A histidine projected from a helix in the middle of the binding site, with hydrophobic side chains and a strand to one side and acidic residues to the other. It belonged to the target, an AsnC family transcriptional regulator from Bacteroidota.

Target sequence: MLNALDSTDIRILQLLQENARLTNKEIGEKLHKTASPINDRIRKLQDQGYIKKYVAVLDRKKIGRGLMAFTHVQLRDHNRESLNHFESEIIKFPEVLECYHMSGQYDFILRVAVKDLDAYHEFLMNHIFETIPMGSVQSTFVMKEAKAETAFQIGELNGKSKK

Starting minibinder sequence: MNRYRLTEAERAKGREFFARNGIRGPDDLARFYQAAKRARLSRAQRFRLFLAFLWRFFPRAREYGLVQ

Modelled complex:
Amino acid sequence: MLNALDSTDIRILQLLQENARLTNKEIGEKLHKTASPINDRIRKLQDQGYIKKYVAVLDRKKIGRGLMAFTHVQLRDHNRESLNHFESEIIKFPEVLECYHMSGQYDFILRVAVKDLDAYHEFLMNHIFETIPMGSVQSTFVMKEAKAETAFQIGELNGKSKK
Amino acid sequence: MNRYRLTEAERAKGREFFARNGIRGPDDLARFYQAAKRARLSRAQRFRLFLAFLWRFFPRAREYGLVQ
């Protein structure tokens, strides 16, 4: 179970996490392999679900999403139906980048990106408070993104490397 | 562009509104929303009071100049 990836697979995943536009030839050059084996490995990594998708990471300020907030939500009723309903409605809104069901005081934490405080106020009024009755809602605003990485450190994913 | 200024009159109106409606802390946005709806506030009135809410209960928002 833990021996699905060898060292070449791990290195390919590391390179793609840093730059997914690398060609099979470019990856091969870095790993001292030809393009054909690299292509075969990438296809297997995709088929096996290690690679979920390829996306561009945008500069949110340049695209008019300069305000990022974490919206902490506690529903009035914590029953399964209310939690499921909130989740199913909130994930439909494009302002919501992430929605996490939490184990602490709040039921959900949302990562929200909008233009400014006026847009955030409208998001709260039109979407959060229109979904279901709330118990407690708190907003915190991102003043600086000191680090926002998508890359995992994976050099010991399965504990063994075949090559 | 993400900086907003409040007059002292707006801050005072906010304090009175929050006290009257039991809005006591940063996690009381639901109570704020319900109170604004009961008072039939216009969108502009709600937004100015929302800025007052942030000013009153979010000292970091004041410190960083998000609301002044």

The binder had 68 residues, so higher numbers, including that of the histidine, His121, denote the target. Each candidate carried substitutions in the template, the best binder found up to that point. Structures and outcomes alike came from computing and comparing predicted interfaces, and none was measured.

## Candidate 1: position 27

The first candidate had glutamate in place of Asp27, a loop residue whose backbone hydrogen-bonded to the target's Ser136. Candidate and template were predicted to bind about equally. Glutamate kept the bond and reached Gln138, apparently to little effect, so the starting design remained the template.

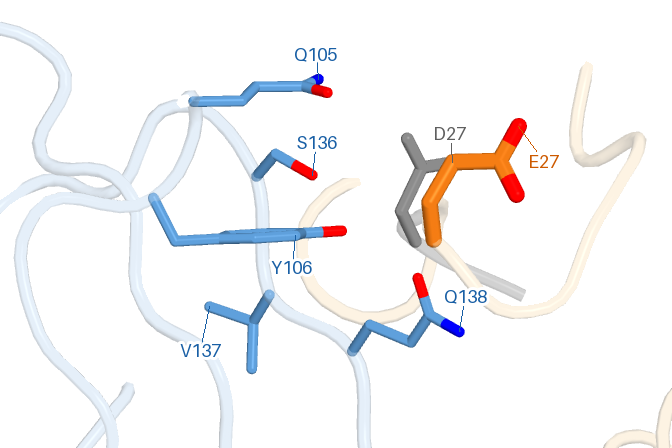
Glutamate (orange) in place of binder Asp27 (gray), with target residues including Ser136 and Gln138 in blue. Here and below, any dashes link polar atoms that lie close in one sampled model; the text goes by what most predictions agree on, which may be fewer bonds.

## Candidate 2: positions 29, 30 and 47

Alanine stood in place of Leu29, and leucine in place of both Ala30 and Phe47. Leu29 had rested on Phe129 and Val137, Ala30 had grazed Phe129, and Phe47 had covered Leu117, Asp118 and His121. In predicted binding, this was a step backward. The candidate could not be placed reliably on the target, leaving no contacts to explain the loss.

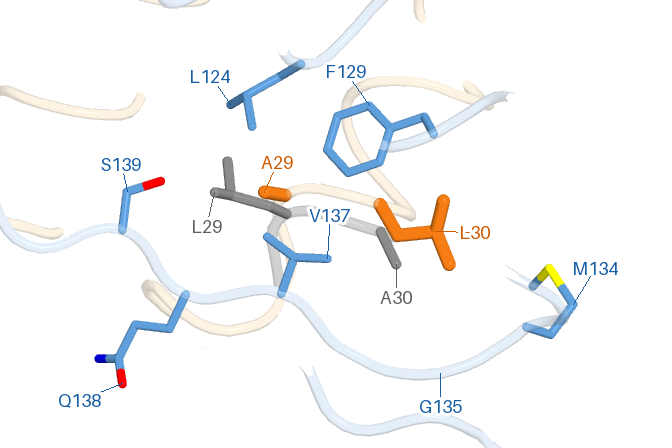
Alanine in place of Leu29 and leucine in place of Ala30, with target Phe129, Met134 and Val137.

## Candidate 3: positions 33 and 66

This candidate carried asparagine in place of Tyr33 and isoleucine in place of Leu66. The tyrosine had lain against Met125 and Phe129 and hydrogen-bonded to Glu130; the leucine had touched Leu117 and Phe141. The modelled hold was looser than the template's. Asn33 lost the hydrogen bond and Ile66 shifted to Met143, and either change could have been responsible.

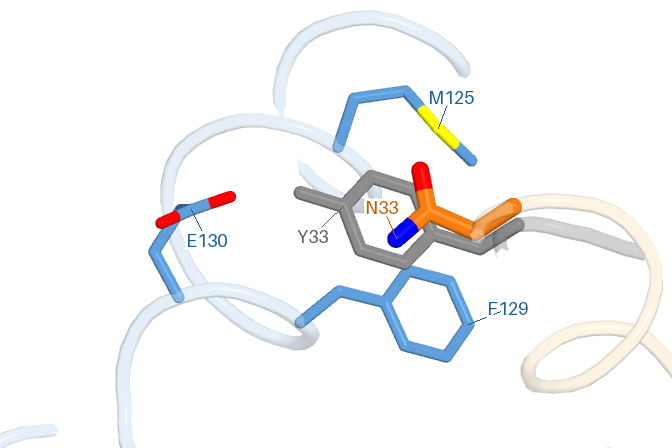
Asparagine in place of Tyr33, with target Met125, Phe129 and Glu130.

## Candidate 4: positions 46 and 47

The binder's third helix received glutamine in place of Arg46, a salt-bridge partner of Glu122, and leucine in place of Phe47, which had spanned Leu117, Asp118 and His121. Predicted binding matched the template's, which was retained. The bridge disappeared and Leu47 fell short of Leu117, but the binder's Leu51 took up that contact, perhaps compensating.

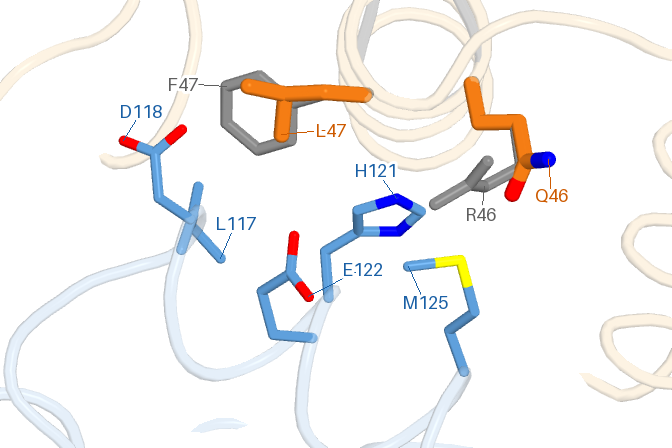
Leucine in place of Phe47 and glutamine in place of Arg46, with target Leu117, His121 and Glu122.

## Candidate 5: positions 30, 33 and 54

Glutamine appeared in place of Ala30, tryptophan in place of Tyr33, and isoleucine in place of Leu54. The first two sites bordered Phe129, while Leu54 had touched Leu117 and Phe141. Computed binding showed neither gain nor loss, and the template stood. Gln30 settled against Phe129 and Met134, possibly offsetting the loss of Tyr33's bond to Glu130 and Leu54's contact with Leu117.

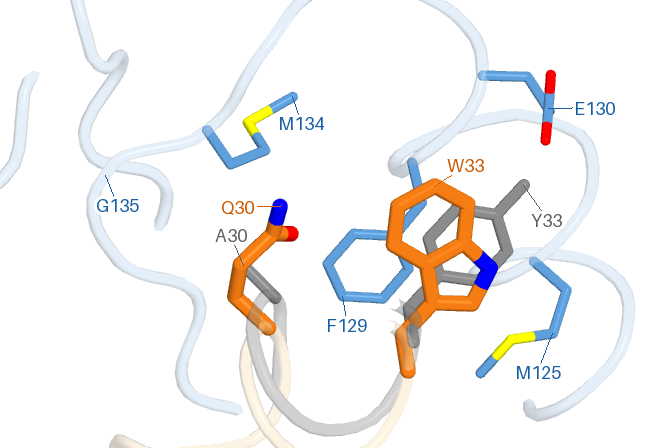
Tryptophan in place of Tyr33 and glutamine in place of Ala30, with target Met125, Phe129 and Met134.

## Candidate 6: positions 26, 27 and 46

The substitutions were alanine in place of Pro26, asparagine in place of Asp27, and serine in place of Arg46. The old residues had engaged Gln138, Ser136 and Glu122, respectively. The predicted hold was firmer, and this candidate became the template.

Asn27 added a main-chain hydrogen bond with Val137 on the target's strand. Position 46 gave up its salt bridge, but both Ser46 and the Phe47 backbone bonded to His121. A small hydroxyl side chain may have let the helix settle against the histidine, although no substitution was isolated.

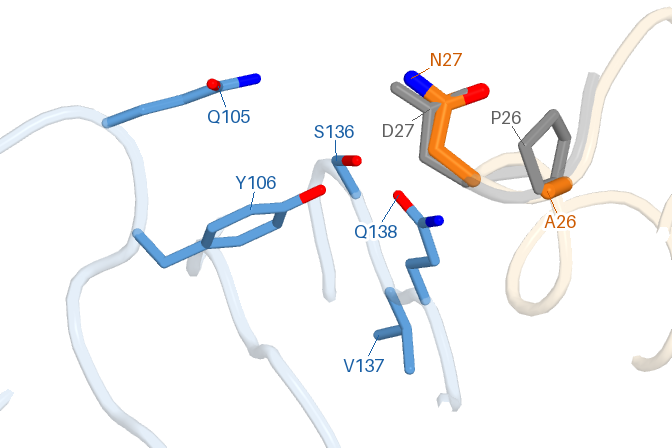
Asparagine in place of Asp27 and alanine in place of Pro26, with target Ser136, Val137 and Gln138.

## Candidate 7: positions 4 and 34

Asparagine went in place of Tyr4, which had leaned on Leu117, and arginine in place of Gln34, which had no lasting target contact. The candidate was predicted to bind more tightly, and both substitutions were carried forward. The contacts did not explain why: Asn4 only brushed Leu117, and Arg34 lay near another positive charge, the target's Arg76.

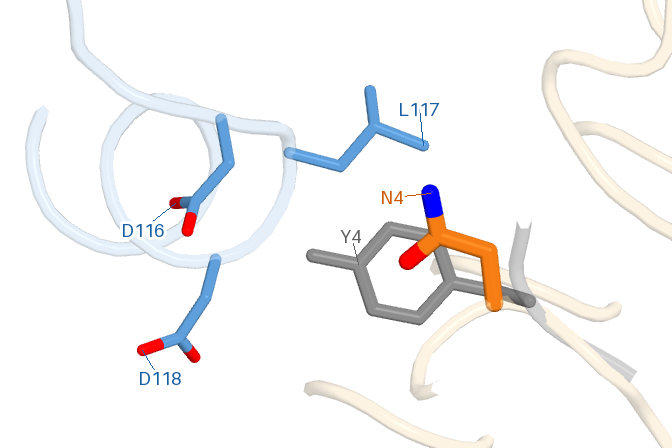
Asparagine in place of Tyr4, with target Asp116, Leu117 and Asp118.

## Candidate 8: position 58

The sole substitution was isoleucine in place of Phe58, a loop residue lying against Ser139 and Phe141. In predicted binding it was an improvement, and it entered the template. Isoleucine scarcely reached either residue, suggesting that the bulky ring had been more hindrance than help beside this strand.

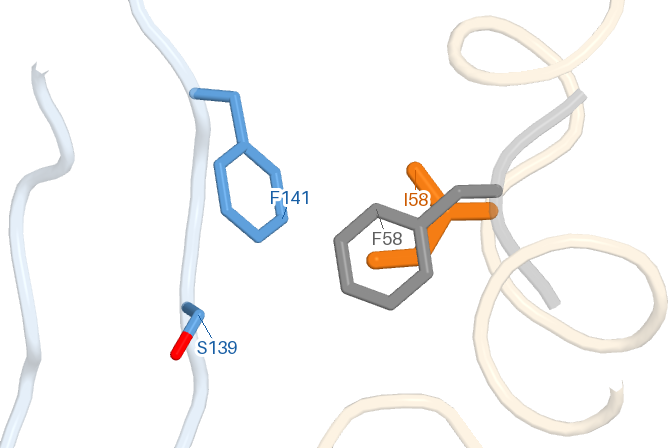
Isoleucine in place of Phe58, with target Ser139 and Phe141.

## Candidate 9: positions 34, 47 and 51

This candidate had histidine in place of Arg34, tyrosine in place of Phe47, and glycine in place of Leu51. Arg34 had been near Arg76, Phe47 had covered Leu117, Asp118 and His121, and Leu51 had touched Leu117. The modelled hold was far looser than the template's. Tyr47 lacked the backbone bond to His121, and Leu117 lost contact with positions 51 and 66. Glycine may have both exposed this hydrophobic patch and destabilized the binder's helix, but its share was unresolved.

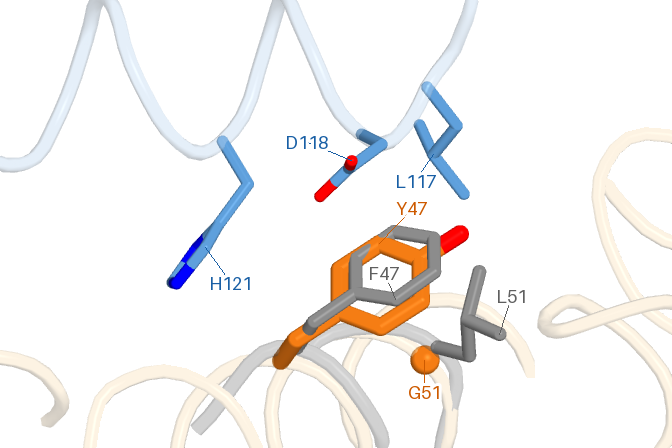
Tyrosine in place of Phe47 and glycine in place of Leu51, with target Leu117, Asp118 and His121.

## Candidate 10: positions 29, 30 and 47

Threonine stood in place of Leu29, leucine in place of Ala30, and tryptophan in place of Phe47. Leu29 and Ala30 had shared Phe129, while Phe47 had stretched from His121 to Leu117. Binding was predicted to be much weaker than the template's. Thr29 bonded to the Val137 backbone, but Asn27 lost its own bond there, and Trp47 left Leu117. The new shapes probably fitted less well at one or both patches.

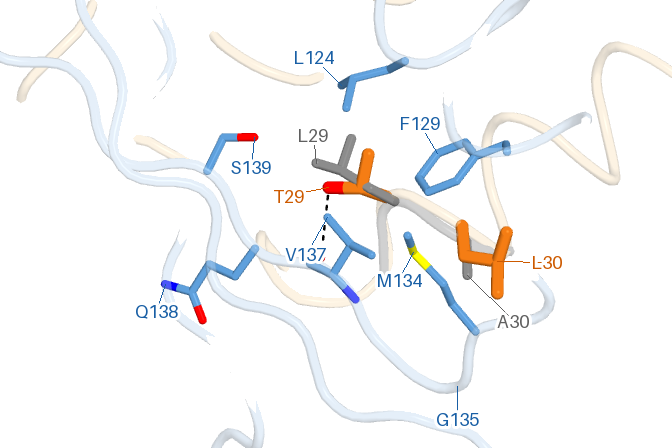
Threonine in place of Leu29 and leucine in place of Ala30, with target Phe129, Met134 and Val137.

## Candidate 11: positions 19, 44 and 58

Glutamate appeared in place of both Ala19 and Ala44, neither in regular contact with the target, and aspartate in place of Ile58, which had skimmed Ser139 and Phe141. Computed binding improved, and all three joined the template. None gained a contact, and Asn27 lost its bond to Ser136, so the contacts offered no explanation. Added negative charge may have helped balance the arginine-rich binder.

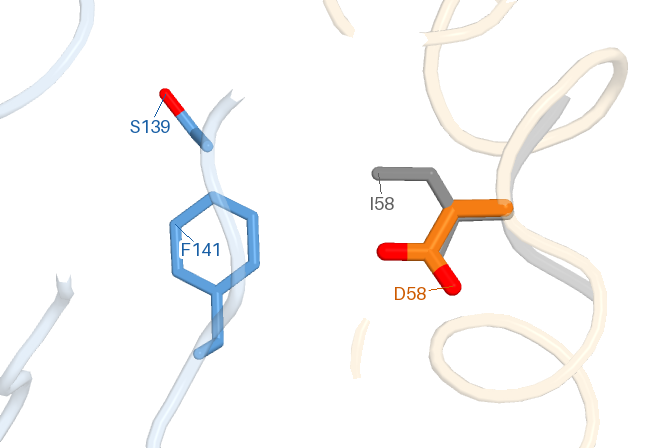
Aspartate in place of Ile58, with target Ser139 and Phe141.

## Candidate 12: positions 28, 47 and 58

Serine went in place of Asp28 and Asp58, both at the fringe of the interface, and glycine in place of Phe47, whose ring had covered Leu117, Asp118 and His121. Against the template, the predicted hold was looser. Gly47 kept only the backbone bond to His121, and Arg43 lost its salt bridge to Asp118. The missing ring was a plausible cause, though not an isolated one.

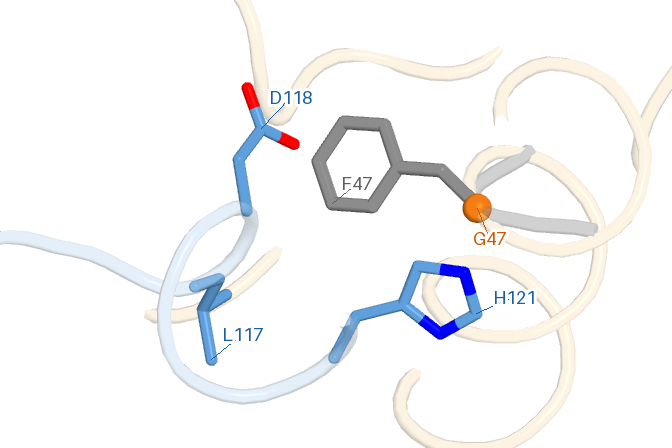
Glycine in place of Phe47, with target Leu117, Asp118 and His121.

## Candidate 13: position 43

Methionine stood in place of Arg43, which had formed salt bridges with Asp118 and Glu122 and lain along Glu122 and Met125. The two designs were predicted to bind alike, and arginine stayed. Methionine preserved the packing, while the binder's Lys37 gained bonds to the backbones of Met125 and Phe129. The salt bridges therefore seemed replaceable.

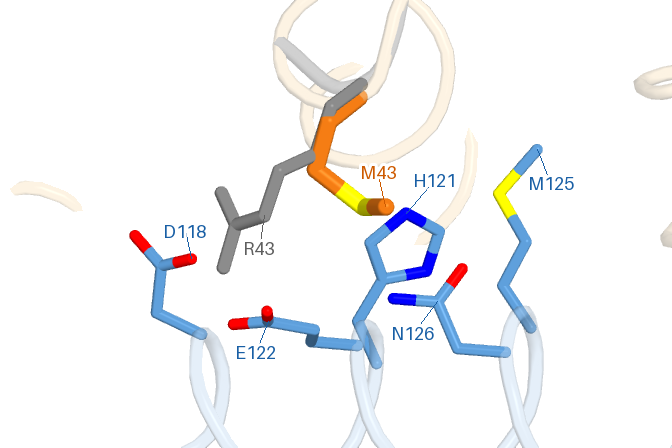
Methionine in place of Arg43, with target Asp118, Glu122 and Met125.

## Candidate 14: positions 26, 27 and 46

This candidate carried proline in place of Ala26, aspartate in place of Asn27, and glutamine in place of Ser46. The outgoing residues had engaged Gln138, Val137 and His121, respectively. Modelled binding took a step backward. The loop kept its contacts, but neither Gln46 nor the Phe47 backbone bonded to His121, pointing tentatively to position 46.

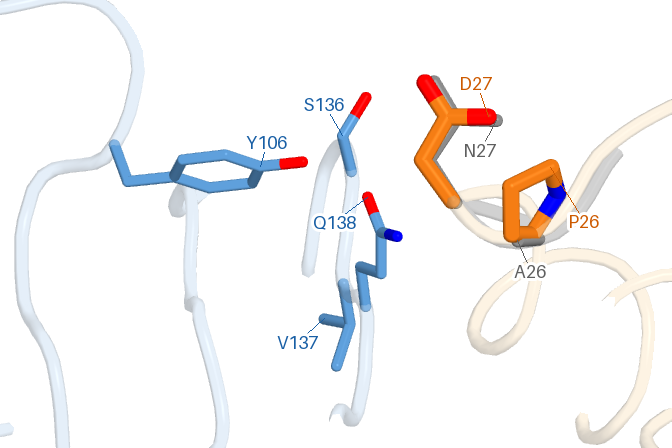
Aspartate in place of Asn27 and proline in place of Ala26, with target Val137 and Gln138.

## Candidate 15: positions 26, 27 and 58

Histidine appeared in place of Ala26, and isoleucine in place of both Asn27 and Asp58. Ala26 had touched Gln138, Asn27 had bonded to Val137, and Asp58 had grazed Ser139 and Phe141. The computed hold was looser than the template's. Positions 27 and 29 both lost their main-chain bonds with Val137, suggesting that the altered loop aligned poorly with the strand.

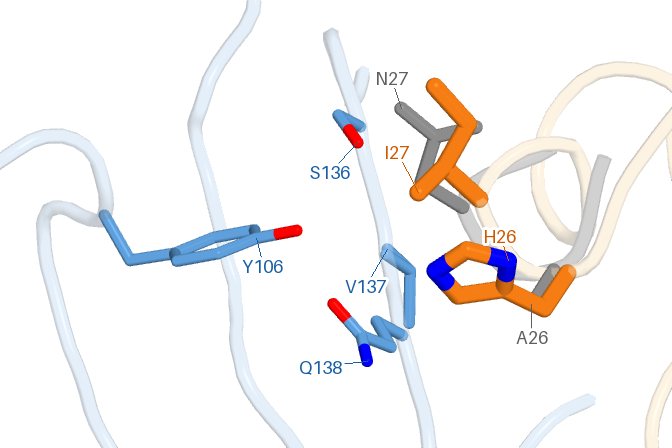
Isoleucine in place of Asn27 and histidine in place of Ala26, with target Val137 and Gln138.

## Candidate 16: position 29

Aspartate alone went in place of Leu29, which had nestled against Phe129, Val137, Gln138 and Ser139. The candidate was predicted to bind more weakly than the template. Asp29 kept the main-chain bond with Val137 and added a bond to Ser139, which probably could not repay the cost of placing a charge among hydrophobic side chains.

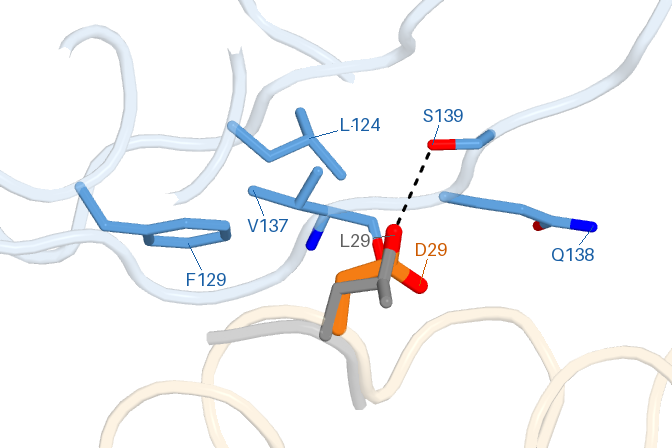
Aspartate in place of Leu29, with target Phe129, Val137 and Ser139.

## Candidate 17: positions 29, 46 and 66

The substitutions were methionine in place of Leu29, histidine in place of Ser46, and serine in place of Leu66. Leu29 had sat by Phe129 and Val137, Ser46 had bonded to His121, and Leu66 had touched Leu117, Phe141 and Met143. For predicted binding, this was a setback. Met29 left Phe129, His46 met His121 without a hydrogen bond, and Ser66 disengaged. Any of these could have contributed.

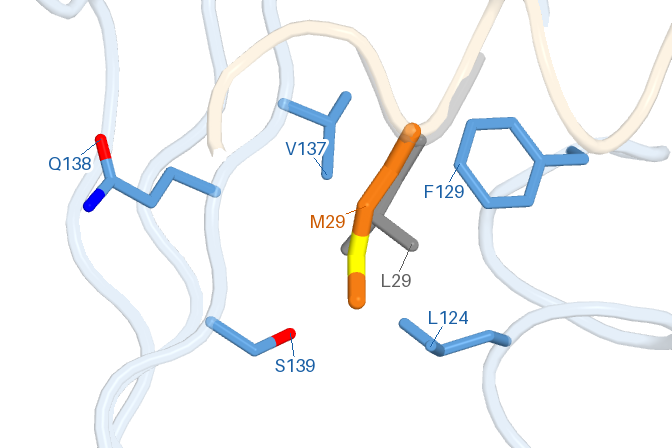
Methionine in place of Leu29, with target Leu124, Phe129 and Val137.

## Candidate 18: positions 30, 46 and 66

Isoleucine stood in place of both Ala30 and Leu66, and histidine in place of Ser46, a partner of His121. Ala30 had met Phe129 and Met134, and Leu66 had met Leu117, Phe141 and Met143. The predicted hold was far looser than the template's. His46 still bonded to His121, but Tyr33 no longer did, Ile66 lost Phe141, and the main-chain bonds with Val137 disappeared. Bulk at position 30 may have pushed the binder off the strand, although it was not tested alone.

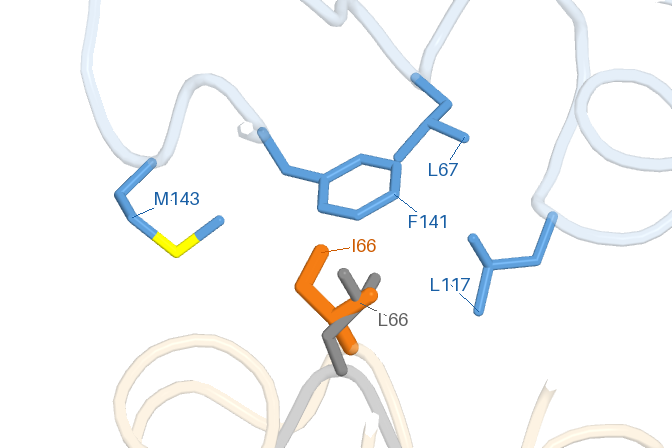
Isoleucine in place of Leu66, with target Leu117, Phe141 and Met143.

## Candidate 19: positions 4, 29 and 47

Leucine went in place of both Asn4 and Phe47, and histidine in place of Leu29. Asn4 had brushed Leu117, Phe47 had pressed against it, and Leu29 had adjoined Phe129 and Val137. Binding was expected to be weaker than the template's. His29 bonded to Ser139, Leu47 lost Leu117, and Tyr33 swung from His121 toward Glu130. As with aspartate, polarity at position 29 may have contributed.

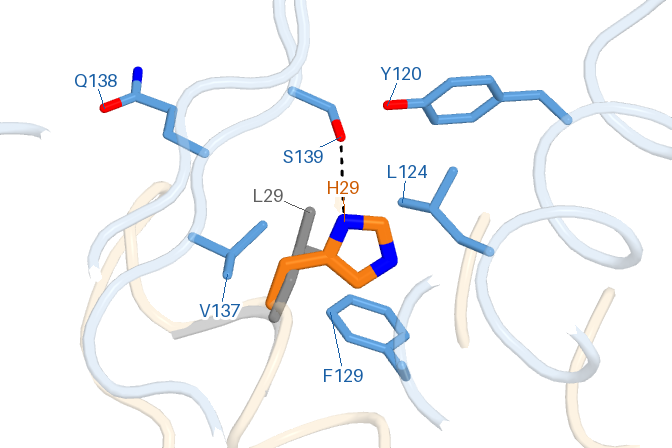
Histidine in place of Leu29, with target Phe129, Val137 and Ser139.

## The resulting design

Candidate 11, which also inherited substitutions from candidates 6 and 7, was the best overall and was predicted to bind far better than the starting design.

Its sequence: MNRNRLTEAERAKGREFFERNGIRGANDLARFYRAAKRARLSREQSFRLFLAFLWRFDPRAREYGLVQ

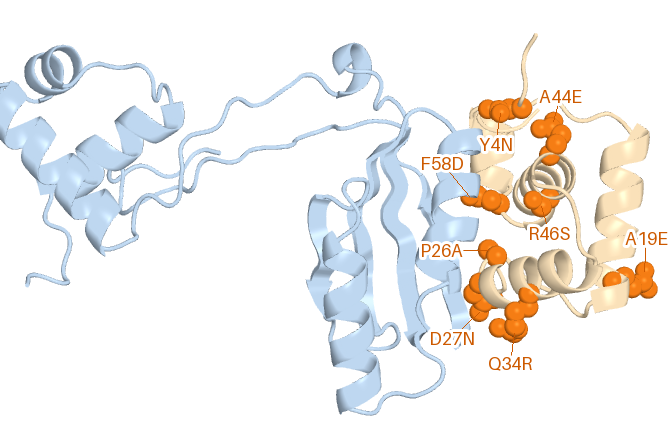
The final complex, with the target pale blue, the binder pale orange and side chains differing from the start as orange spheres.

The predictions favored a hydrophobic binder face secured by hydrogen bonds at two places. At the target's strand, Asn27 and Leu29 paired their backbones with Val137, while Leu29 and Ala30 covered Phe129. Every candidate lacking leucine at position 29 fared worse, as did those with leucine or isoleucine at position 30, though only aspartate at 29 was tested alone. At the target's helix, His121 bonded to Tyr33, the small Ser46 and the Phe47 backbone, with Phe50 alongside. Phe47, Leu51, Leu54 and Leu66 enclosed the target's Leu117, and Tyr64 met Met143.

Salt bridges from positions 43 and 46 appeared dispensable, as did aromatic rings at positions 4 and 58. On evidence drawn mostly from combined substitutions, the predictions favored keeping leucine at 29, 51 and 66, alanine at 30, serine at 46 and phenylalanine or possibly leucine at 47. They disfavored polar side chains at 29, glycine in the third helix, and changes that broke the backbone pairing with Val137.